Engineer: The target is the archaeal probable transcription termination protein NusA.

Target sequence: MRKVVLDTKTMQTIALFEKQTRAAIKDCIVTDDQVVFIVEEGEIAKAIGKGGSNVRELERRLRKRIRVIEFSPTLERFVLNVISPLEVKSIRVDGDKVFLDAKDLKTRGLLIGRGASNLRFFESIIKRYYPIEELRVS

Starting antibody Fv: VH: EVQLVQSGAEVKKPGASVKVSCKASGYNFDDYQIHWVRQAPGQGLEWIGGIYPGYGWPVYRRKFQGRVTMTADTSTSTVYMELSSLRSEDTAVYYCARILFSGSNPVWGQGTLVTVSS VL: DVQVTQSPSSLSASVGDRVTITCRSSQSVLDEDGYNYLSWYLHKPGKAPQLLIYEASKRASGVPDRFSGSGSGTDFTLTISSLQPEDFATYYCMQNLETPYTFGQGTKVEIK

This is the structural model for those sequences.
């Protein structure tokens, strides 16, 4: 099972998040240009804050973009939370593969991103909690 | 290349509403705030409010609270600002801007002239 | 709310002059980690505002080095070391430590 990485930077980031938001954090992923927080089910509104106030303060303090994702104990719901606010017509799970049916070409492009960068990012987040092999966009 | 392209000029009568669009391209629309700033003739720059498109939560300057609504449409990468109960003093050029937390690397739309006259 | 005020409201200067504009905020814009959330913009009629300086002293990309910013906390200065014909414009300071973001009233720089 993959857990939160226990380096000093990540621990300091978790501490700042908890102090700022008082939301129950499940996971924290720090990259060069952003921080991804995964919060427990039901904690997303507290994490974001009124008018995005908590996200704005975290961006200022961490000097990185912030992304907040709500955990779900259901694969399909978690996939929807990860890709939010992008919309799909349906999600189909076939064995270890998850298929996203984009509602139009523009949404398909946004789900995939430059060089499939968005798609690989979404996939990496989902793989932390679910044993999927691949995320695809129809 | 990051761009913000705004809708065209509008002429409105007092008491009407105006809705200005700001279409973003060249970046991940949901990840960055969009702010609205206006300049009335002979006046300085005035911040109206901002929105986080990924979360859909706007913040408004108090003087506009109750008259302004900001929304975002992720599928079209477009932010809207609607100003209601227009008065002649609302005549201004309205800008959308992506302004980062540090203030660095802003991207400004080209501006939209809104004229309120009887 | 944080208010910012500029001085002077206008000035006239010749090409080659050194120009200074000051900005004072009603509260400190220096954050807990030592960053000043104060920017300087140039604005010409019919064009979008153009960033010159951010975080009090950092020059924006593509901005000539005759523009410099200094100060910390509540008192800030924009300096144009040698005024050029294209520098005729109105200059604004802006704080972005907290919402509502606020602009100074502007300083109109006129070339003699």
């Amino acid at each position: 099972m993959r857990k939160v990485v226990l380096d000093t930077k990540t621990m300091q980031t978790i501490a700042l998040f908890e102090k700022q938001t008082r939301a129950a954090i499940k996971d924290c992923i720090v990259t060069d240009d952003q921080v991804v927080f995964i919060v427990e089910e039901g904690e997303i509104a507290k994490a974001i804050g009124k008018g995005g106030s908590n996200v704005r303060e975290l961006e200022r303090r961490l000097r990185k973009r912030i992304r907040v994702i709500e955990f779900s104990p259901t694969l399909e719901r978690f996939v929807l939370n990860v890709i939010s606010p992008l919309e799909v017509k349906s999600i189909r799970v076939d064995g270890d593969k998850v298929f996203l049916d984009a509602k139009d070409l523009k949404t398909r492009g946004l789900l995939i991103g430059r060089g499939a960068s968005n798609l690989r990012f979404f996939e990496s987040i989902i793989k932390r909690y679910y044993p999927i092999e691949e995320l695809r966009v129809s | 290349e990051v761009q913000l392209v705004q809708s065209g000029a509008e002429v409105k009568k007092p008491g009407a509403s105006v809705k200005v669009s700001c279409k973003a391209s060249g970046y991940n629309f949901d990840d960055y705030q969009i702010h609205w700033v206006r300049q009335a003739p002979g006046q300085g720059l005035e911040w109206i409010g901002g929105i986080y498109p990924g979360y859909g939560w706007p913040v408004y300057r108090r003087k506009f609270q109750g008259r302004v609504t900001m929304t975002a449409d992720t599928s079209t990468s477009t932010v809207y600002m609607e100003l209601s109960s227009l008065r002649s003093e609302d005549t201004a050029v309205y800008y959308c801007a992506r302004i980062l937390f540090s203030g660095s690397n802003p991207v400004w739309g080209q501006g939209t002239l809104v004229t309120v006259s009887s | 709310d944080v208010q910012v005020t500029q001085s002077p409201s206008s000035l006239s200067a010749s090409v080659g002059d050194r120009v200074t504009i000051t900005c004072r905020s009603s509260q400190s814009v220096l954050d807990e980690d030592g960053y000043n959330y104060l920017s300087w913009y140039l604005h010409k009629p019919g064009k979008a505002p153009q960033l010159l300086i951010y975080e009090a002293s950092k020059r924006a990309s593509g901005v000539p080095d005759r523009f410099s910013g200094s100060g910390s906390g509540t008192d800030f200065t924009l300096t144009i070391s040698s005024l050029q014909p294209e520098d005729f414009a109105t200059y604004y300071c802006m704080q972005n430590l907290e919402t509502p973001y606020t602009f100074g009233q502007g300083t109109k720089v006129e070339i003699k």

Analyst: All structures here come from models, and their binding effects are predicted rather than measured.

Engineer: Numbering each chain sequentially, with H: for heavy, L: for light and no prefix for the target, what does H:W57V do?

Analyst: Computed binding goes up sharply, making this the baseline. Tryptophan and valine both rest against G51 from this CDR-H2 position. Glycine offers only backbone, so a compact side chain probably fits better than a large ring.

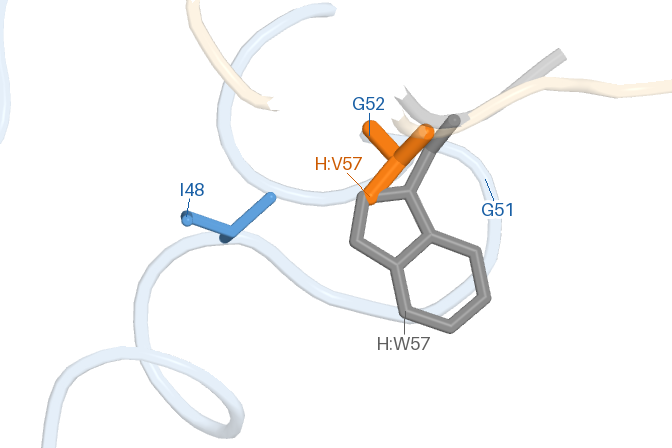
H:W57V is shown near I48, G51 and G52, with the old side chain gray, the new one orange and target residues blue. These views use one predicted model apiece and draw its polar contacts as dashes; the text follows the consensus of the predictions, so the two can differ.

Engineer: What about H:V57Y?

Analyst: It underperforms badly in silico, so valine stays. Tyrosine keeps the G51 contact and reaches I48, while H:Y32 gains a hydrogen bond to R65. Those gains don't explain the drop, though aromatic bulk again seems unwelcome here.

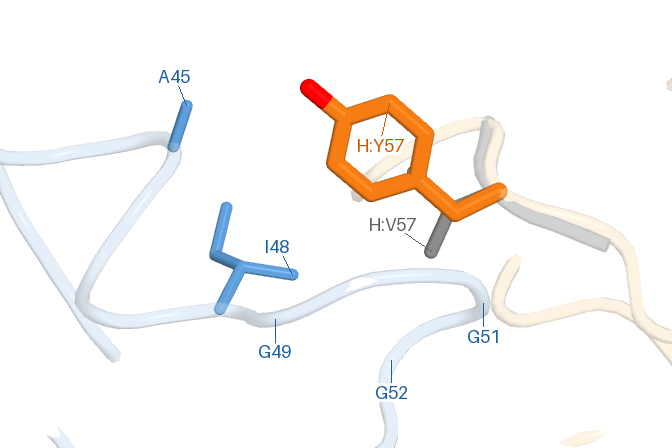
H:V57Y is shown with A45, I48, G49, G51 and G52.

Engineer: How does H:F101Y fare in CDR-H3?

Analyst: Computed binding holds about level, and phenylalanine remains. Both rings touch E59 and R63. Tyrosine also meets R60 and hydrogen-bonds to the R63 backbone, perhaps only repaying the cost of taking its hydroxyl out of water.

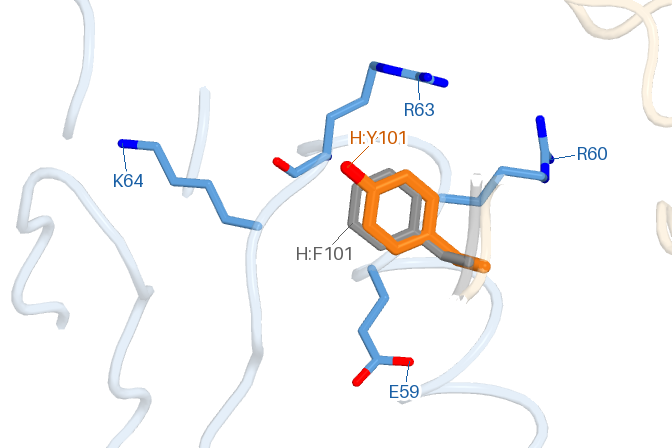
H:F101Y is shown with E59, R60, R63 and K64.

Engineer: And L:D31Y in CDR-L1?

Analyst: That change is computed to be strongly unfavorable and is dropped. Aspartate forms a salt bridge with R60, whereas the tyrosine variant cannot be placed reliably. Losing a negative charge beside arginine is a plausible cause.

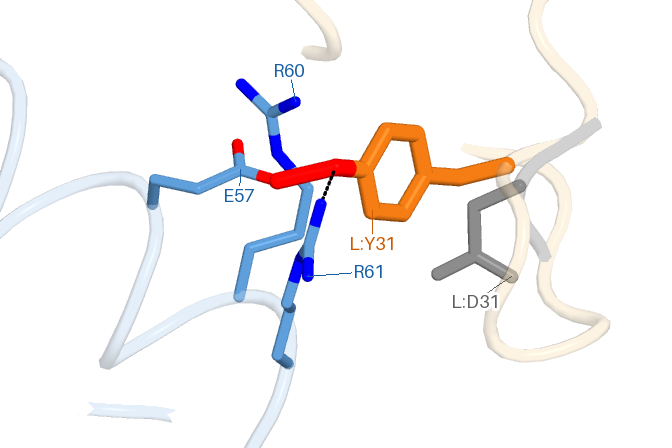
L:D31Y is shown with E57, R60 and R61.

Engineer: Next door, what happens with L:E32D?

Analyst: Computed binding goes down, so glutamate stays. Despite the nearby negative E57, it forms salt bridges with R60 and R61 and lies against R61. Aspartate holds no steady contact. It has the same charge but is one carbon shorter, suggesting that reach matters.

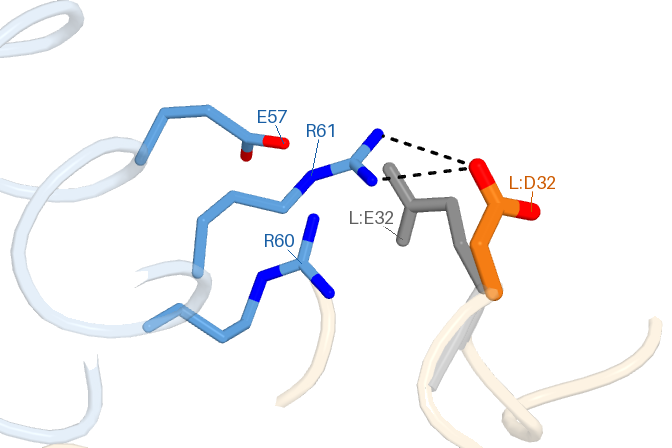
L:E32D is shown with E57, R60 and R61.

Engineer: What does L:E55Y do in CDR-L2?

Analyst: It sends computed binding far down, and the baseline stands. Glutamate pairs with the positive R63, a salt bridge that neutral tyrosine cannot make. That loss may be responsible, but the variant's pose is too uncertain to interpret.

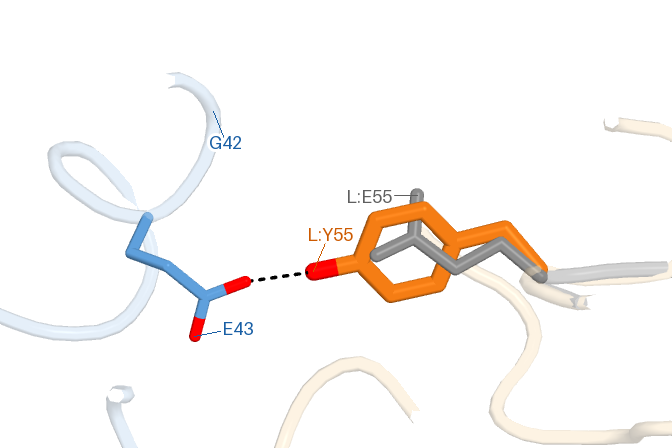
L:E55Y is shown with G42 and E43, with the old binder laid onto the new pose.

Engineer: How about L:Y37K in CDR-L1?

Analyst: Lysine underperforms by a wide margin in silico and is not kept. Tyrosine leans on R60 and hydrogen-bonds to R63. The variant has no dependable pose, possibly because it removes these contacts and brings positive charge toward the arginines.

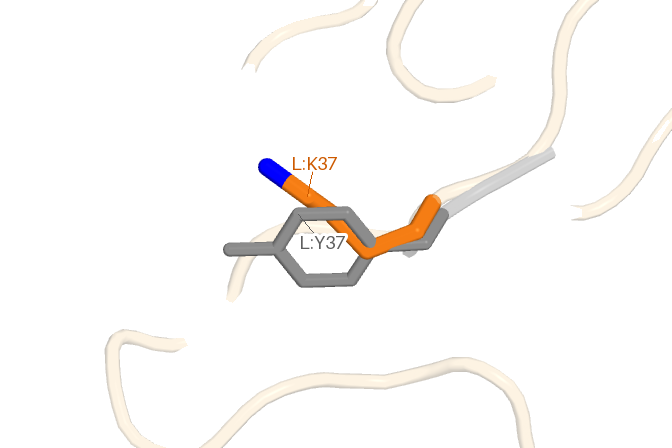
L:Y37K is shown with the old binder overlaid on the new pose and no target residue close enough to draw.

Engineer: Back in CDR-H2, what comes of H:Y52Q?

Analyst: Computed binding goes down steeply, so tyrosine stays. It lies against G52, V55, R56 and E59, hydrogen-bonding to E59 and the R56 backbone. With glutamine the complex is uncertain. A flexible, polar side chain may be a poor substitute for the ring's nonpolar surface.

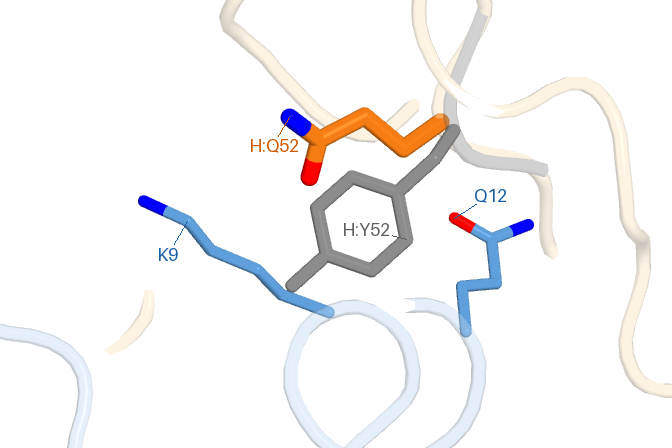
H:Y52Q is shown with K9 and Q12, with the old binder superimposed on the new pose.

Engineer: And H:Y52W at the same position?

Analyst: This too is computed to be highly unfavorable, leaving the baseline unchanged. No trustworthy pose shows what replaces tyrosine's contacts. Tryptophan has ample nonpolar surface, but may be too large for the space beside V55 and R56.

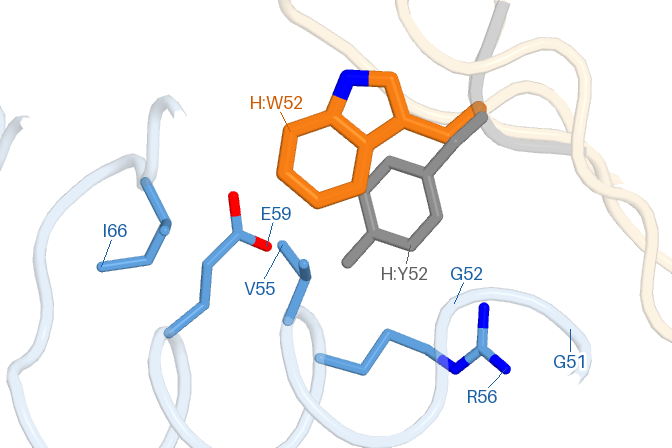
H:Y52W is shown with G51, G52, V55, R56, E59 and I66.

Engineer: What does the trial of H:D30L in CDR-H1 show?

Analyst: Leucine outperforms aspartate in silico and joins H:V57 in the baseline. Aspartate touches P85, while leucine covers both P85 and L86. These nonpolar loop residues probably suit a hydrocarbon better than a carboxylate, which prefers water.

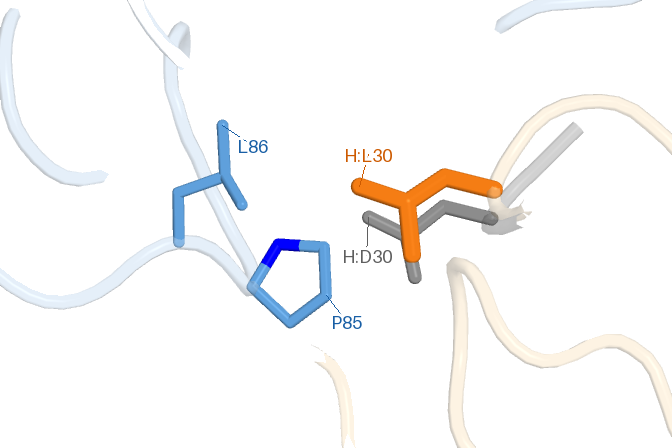
H:D30L is shown with P85 and L86.

Engineer: What follows from H:G54R in CDR-H2?

Analyst: Computed binding goes up, and the change is carried forward. Glycine only grazes P85, whereas arginine lies against R67. This brings positive charges together, but arginines can associate through their flat ends and long stems, so the added contact may outweigh the repulsion.

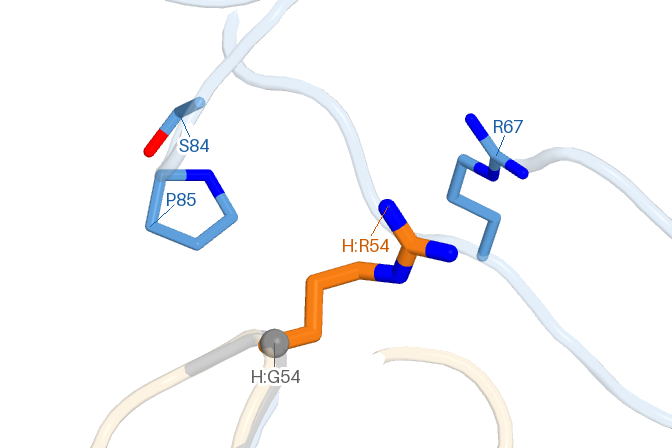
H:G54R is shown with R67, S84 and P85.

Engineer: On that baseline, how does H:Y52L compare?

Analyst: It roughly ties in silico, and tyrosine is retained. Leucine keeps G52 and V55 but gives up R56 and E59, hydrogen bonds included, while H:Q33 settles against R56. Taken with glutamine and tryptophan, this suggests that nonpolar surface of moderate size matters more than those bonds.

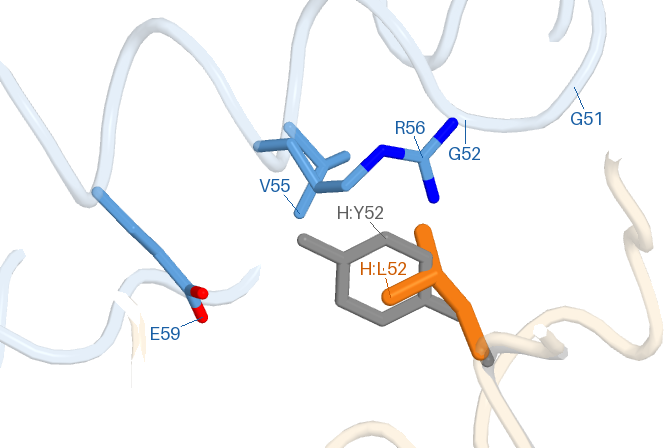
H:Y52L is shown with G51, G52, V55, R56 and E59.

Engineer: What about L:D33S in CDR-L1?

Analyst: The change is computed to be about neutral and is not adopted. Aspartate's salt bridge to R61 disappears, and serine makes no lasting contact. The bridge may be dispensable because L:E32 also engages R61.

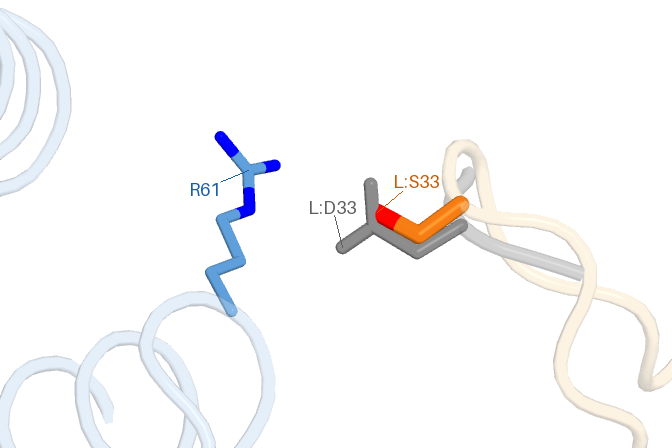
L:D33S is shown with R61.

Engineer: And H:Y32L in CDR-H1?

Analyst: Computed binding hardly moves, so the baseline keeps tyrosine. Its ring rests on R65, while leucine finds no consistent partner. That ring contact apparently contributes little.

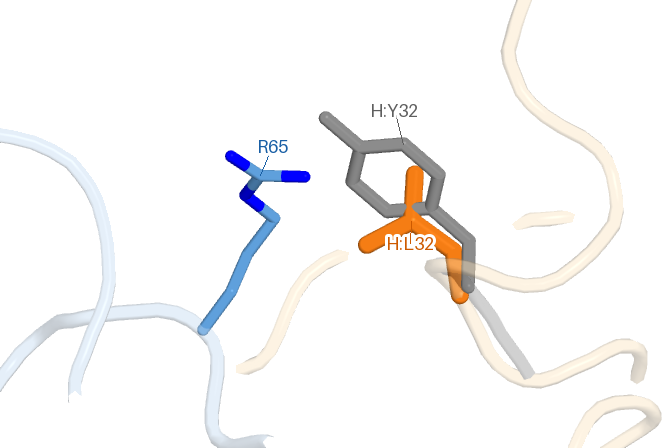
H:Y32L is shown with R65.

Engineer: How does H:V57G turn out?

Analyst: Glycine underperforms in silico, so valine stays. Valine sits against G51, but glycine merely brushes G51, G52 and R56. H:Y52 also loses its contacts with G52 and R56, including the backbone hydrogen bond.

Elsewhere, H:Q33 gains contact with R56, and H:R54 and H:Y55 gain hydrogen bonds to the backbones of S84 and I66, respectively. These apparently fail to compensate. Valine may offer enough bulk to seat the loop without the crowding of a ring.

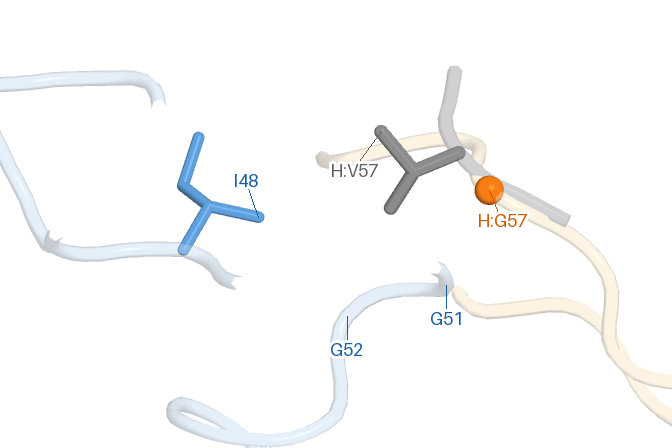
H:V57G is shown with I48, G51 and G52.

Engineer: What is the effect of L:Y35W in CDR-L1?

Analyst: The two perform about equally in silico, and tyrosine remains. Either ring lies against R63, as aromatic faces often do with arginine, and the larger one finds no additional partner.

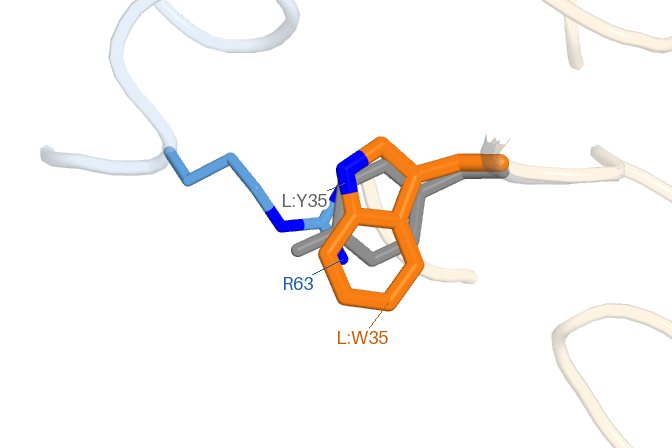
L:Y35W is shown with R63.

Engineer: And H:P58Q in CDR-H2?

Analyst: Computed binding is essentially unchanged, so proline stays. Both residues only skim G51, which suggests that this side chain has little role at the interface.

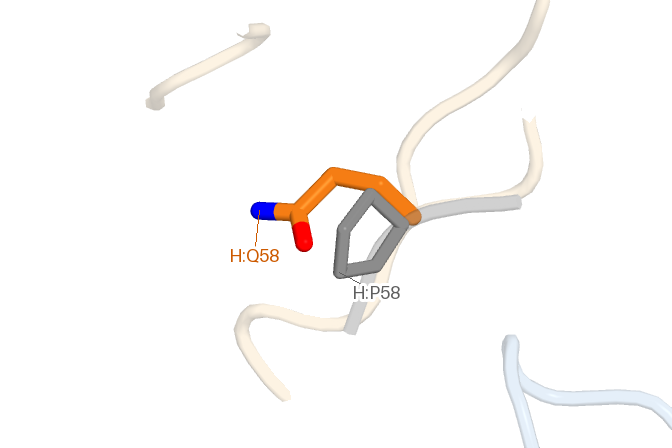
H:P58Q is shown with no target residue near enough to draw.

Engineer: Which design ranks highest overall?

Analyst: The one combining H:W57V, H:D30L and H:G54R. It far outperforms the start in silico, and its interface is predicted with confidence.

Its sequence: VH: EVQLVQSGAEVKKPGASVKVSCKASGYNFLDYQIHWVRQAPGQGLEWIGGIYPRYGVPVYRRKFQGRVTMTADTSTSTVYMELSSLRSEDTAVYYCARILFSGSNPVWGQGTLVTVSS VL: DVQVTQSPSSLSASVGDRVTITCRSSQSVLDEDGYNYLSWYLHKPGKAPQLLIYEASKRASGVPDRFSGSGSGTDFTLTISSLQPEDFATYYCMQNLETPYTFGQGTKVEIK

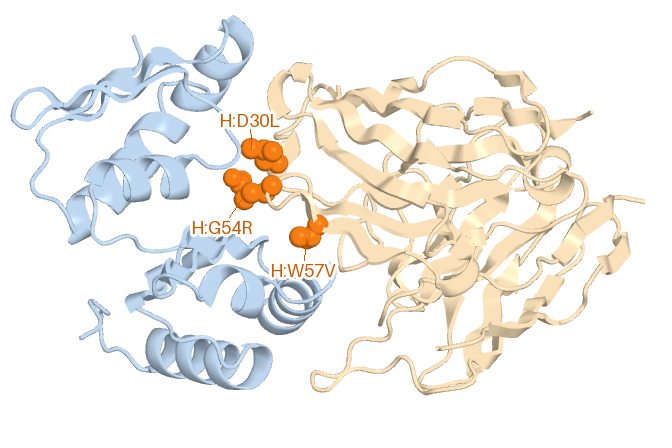
The whole complex shows the target in pale blue and the binder in pale orange, with side chains that differ from the start as orange spheres.

Engineer: What does this target want from a binder?

Analyst: At the arginine patch of R60, R61 and R63, the predictions favor acids supported by rings. That means aspartate at L:31, glutamate's reach at L:32, glutamate at L:55 and tyrosine at L:37.

Around G51, G52 and V55, they favor closely matched size: compact valine at H:57, and tyrosine or leucine at H:52. H:Y55 also contacts I48, V55 and V68, though no trial tests it. Nonpolar leucine at H:30 suits P85 and L86, and arginine is preferred over glycine at H:54, beside R67. There is more latitude at H:32, H:58, H:101, L:33 and L:35, at least for the changes tried.

The predictions argue against large rings or glycine at H:57, glutamine or tryptophan at H:52, and lysine at L:37. They also disfavor shortening L:E32 or trading the acids at L:31 and L:55 for tyrosine.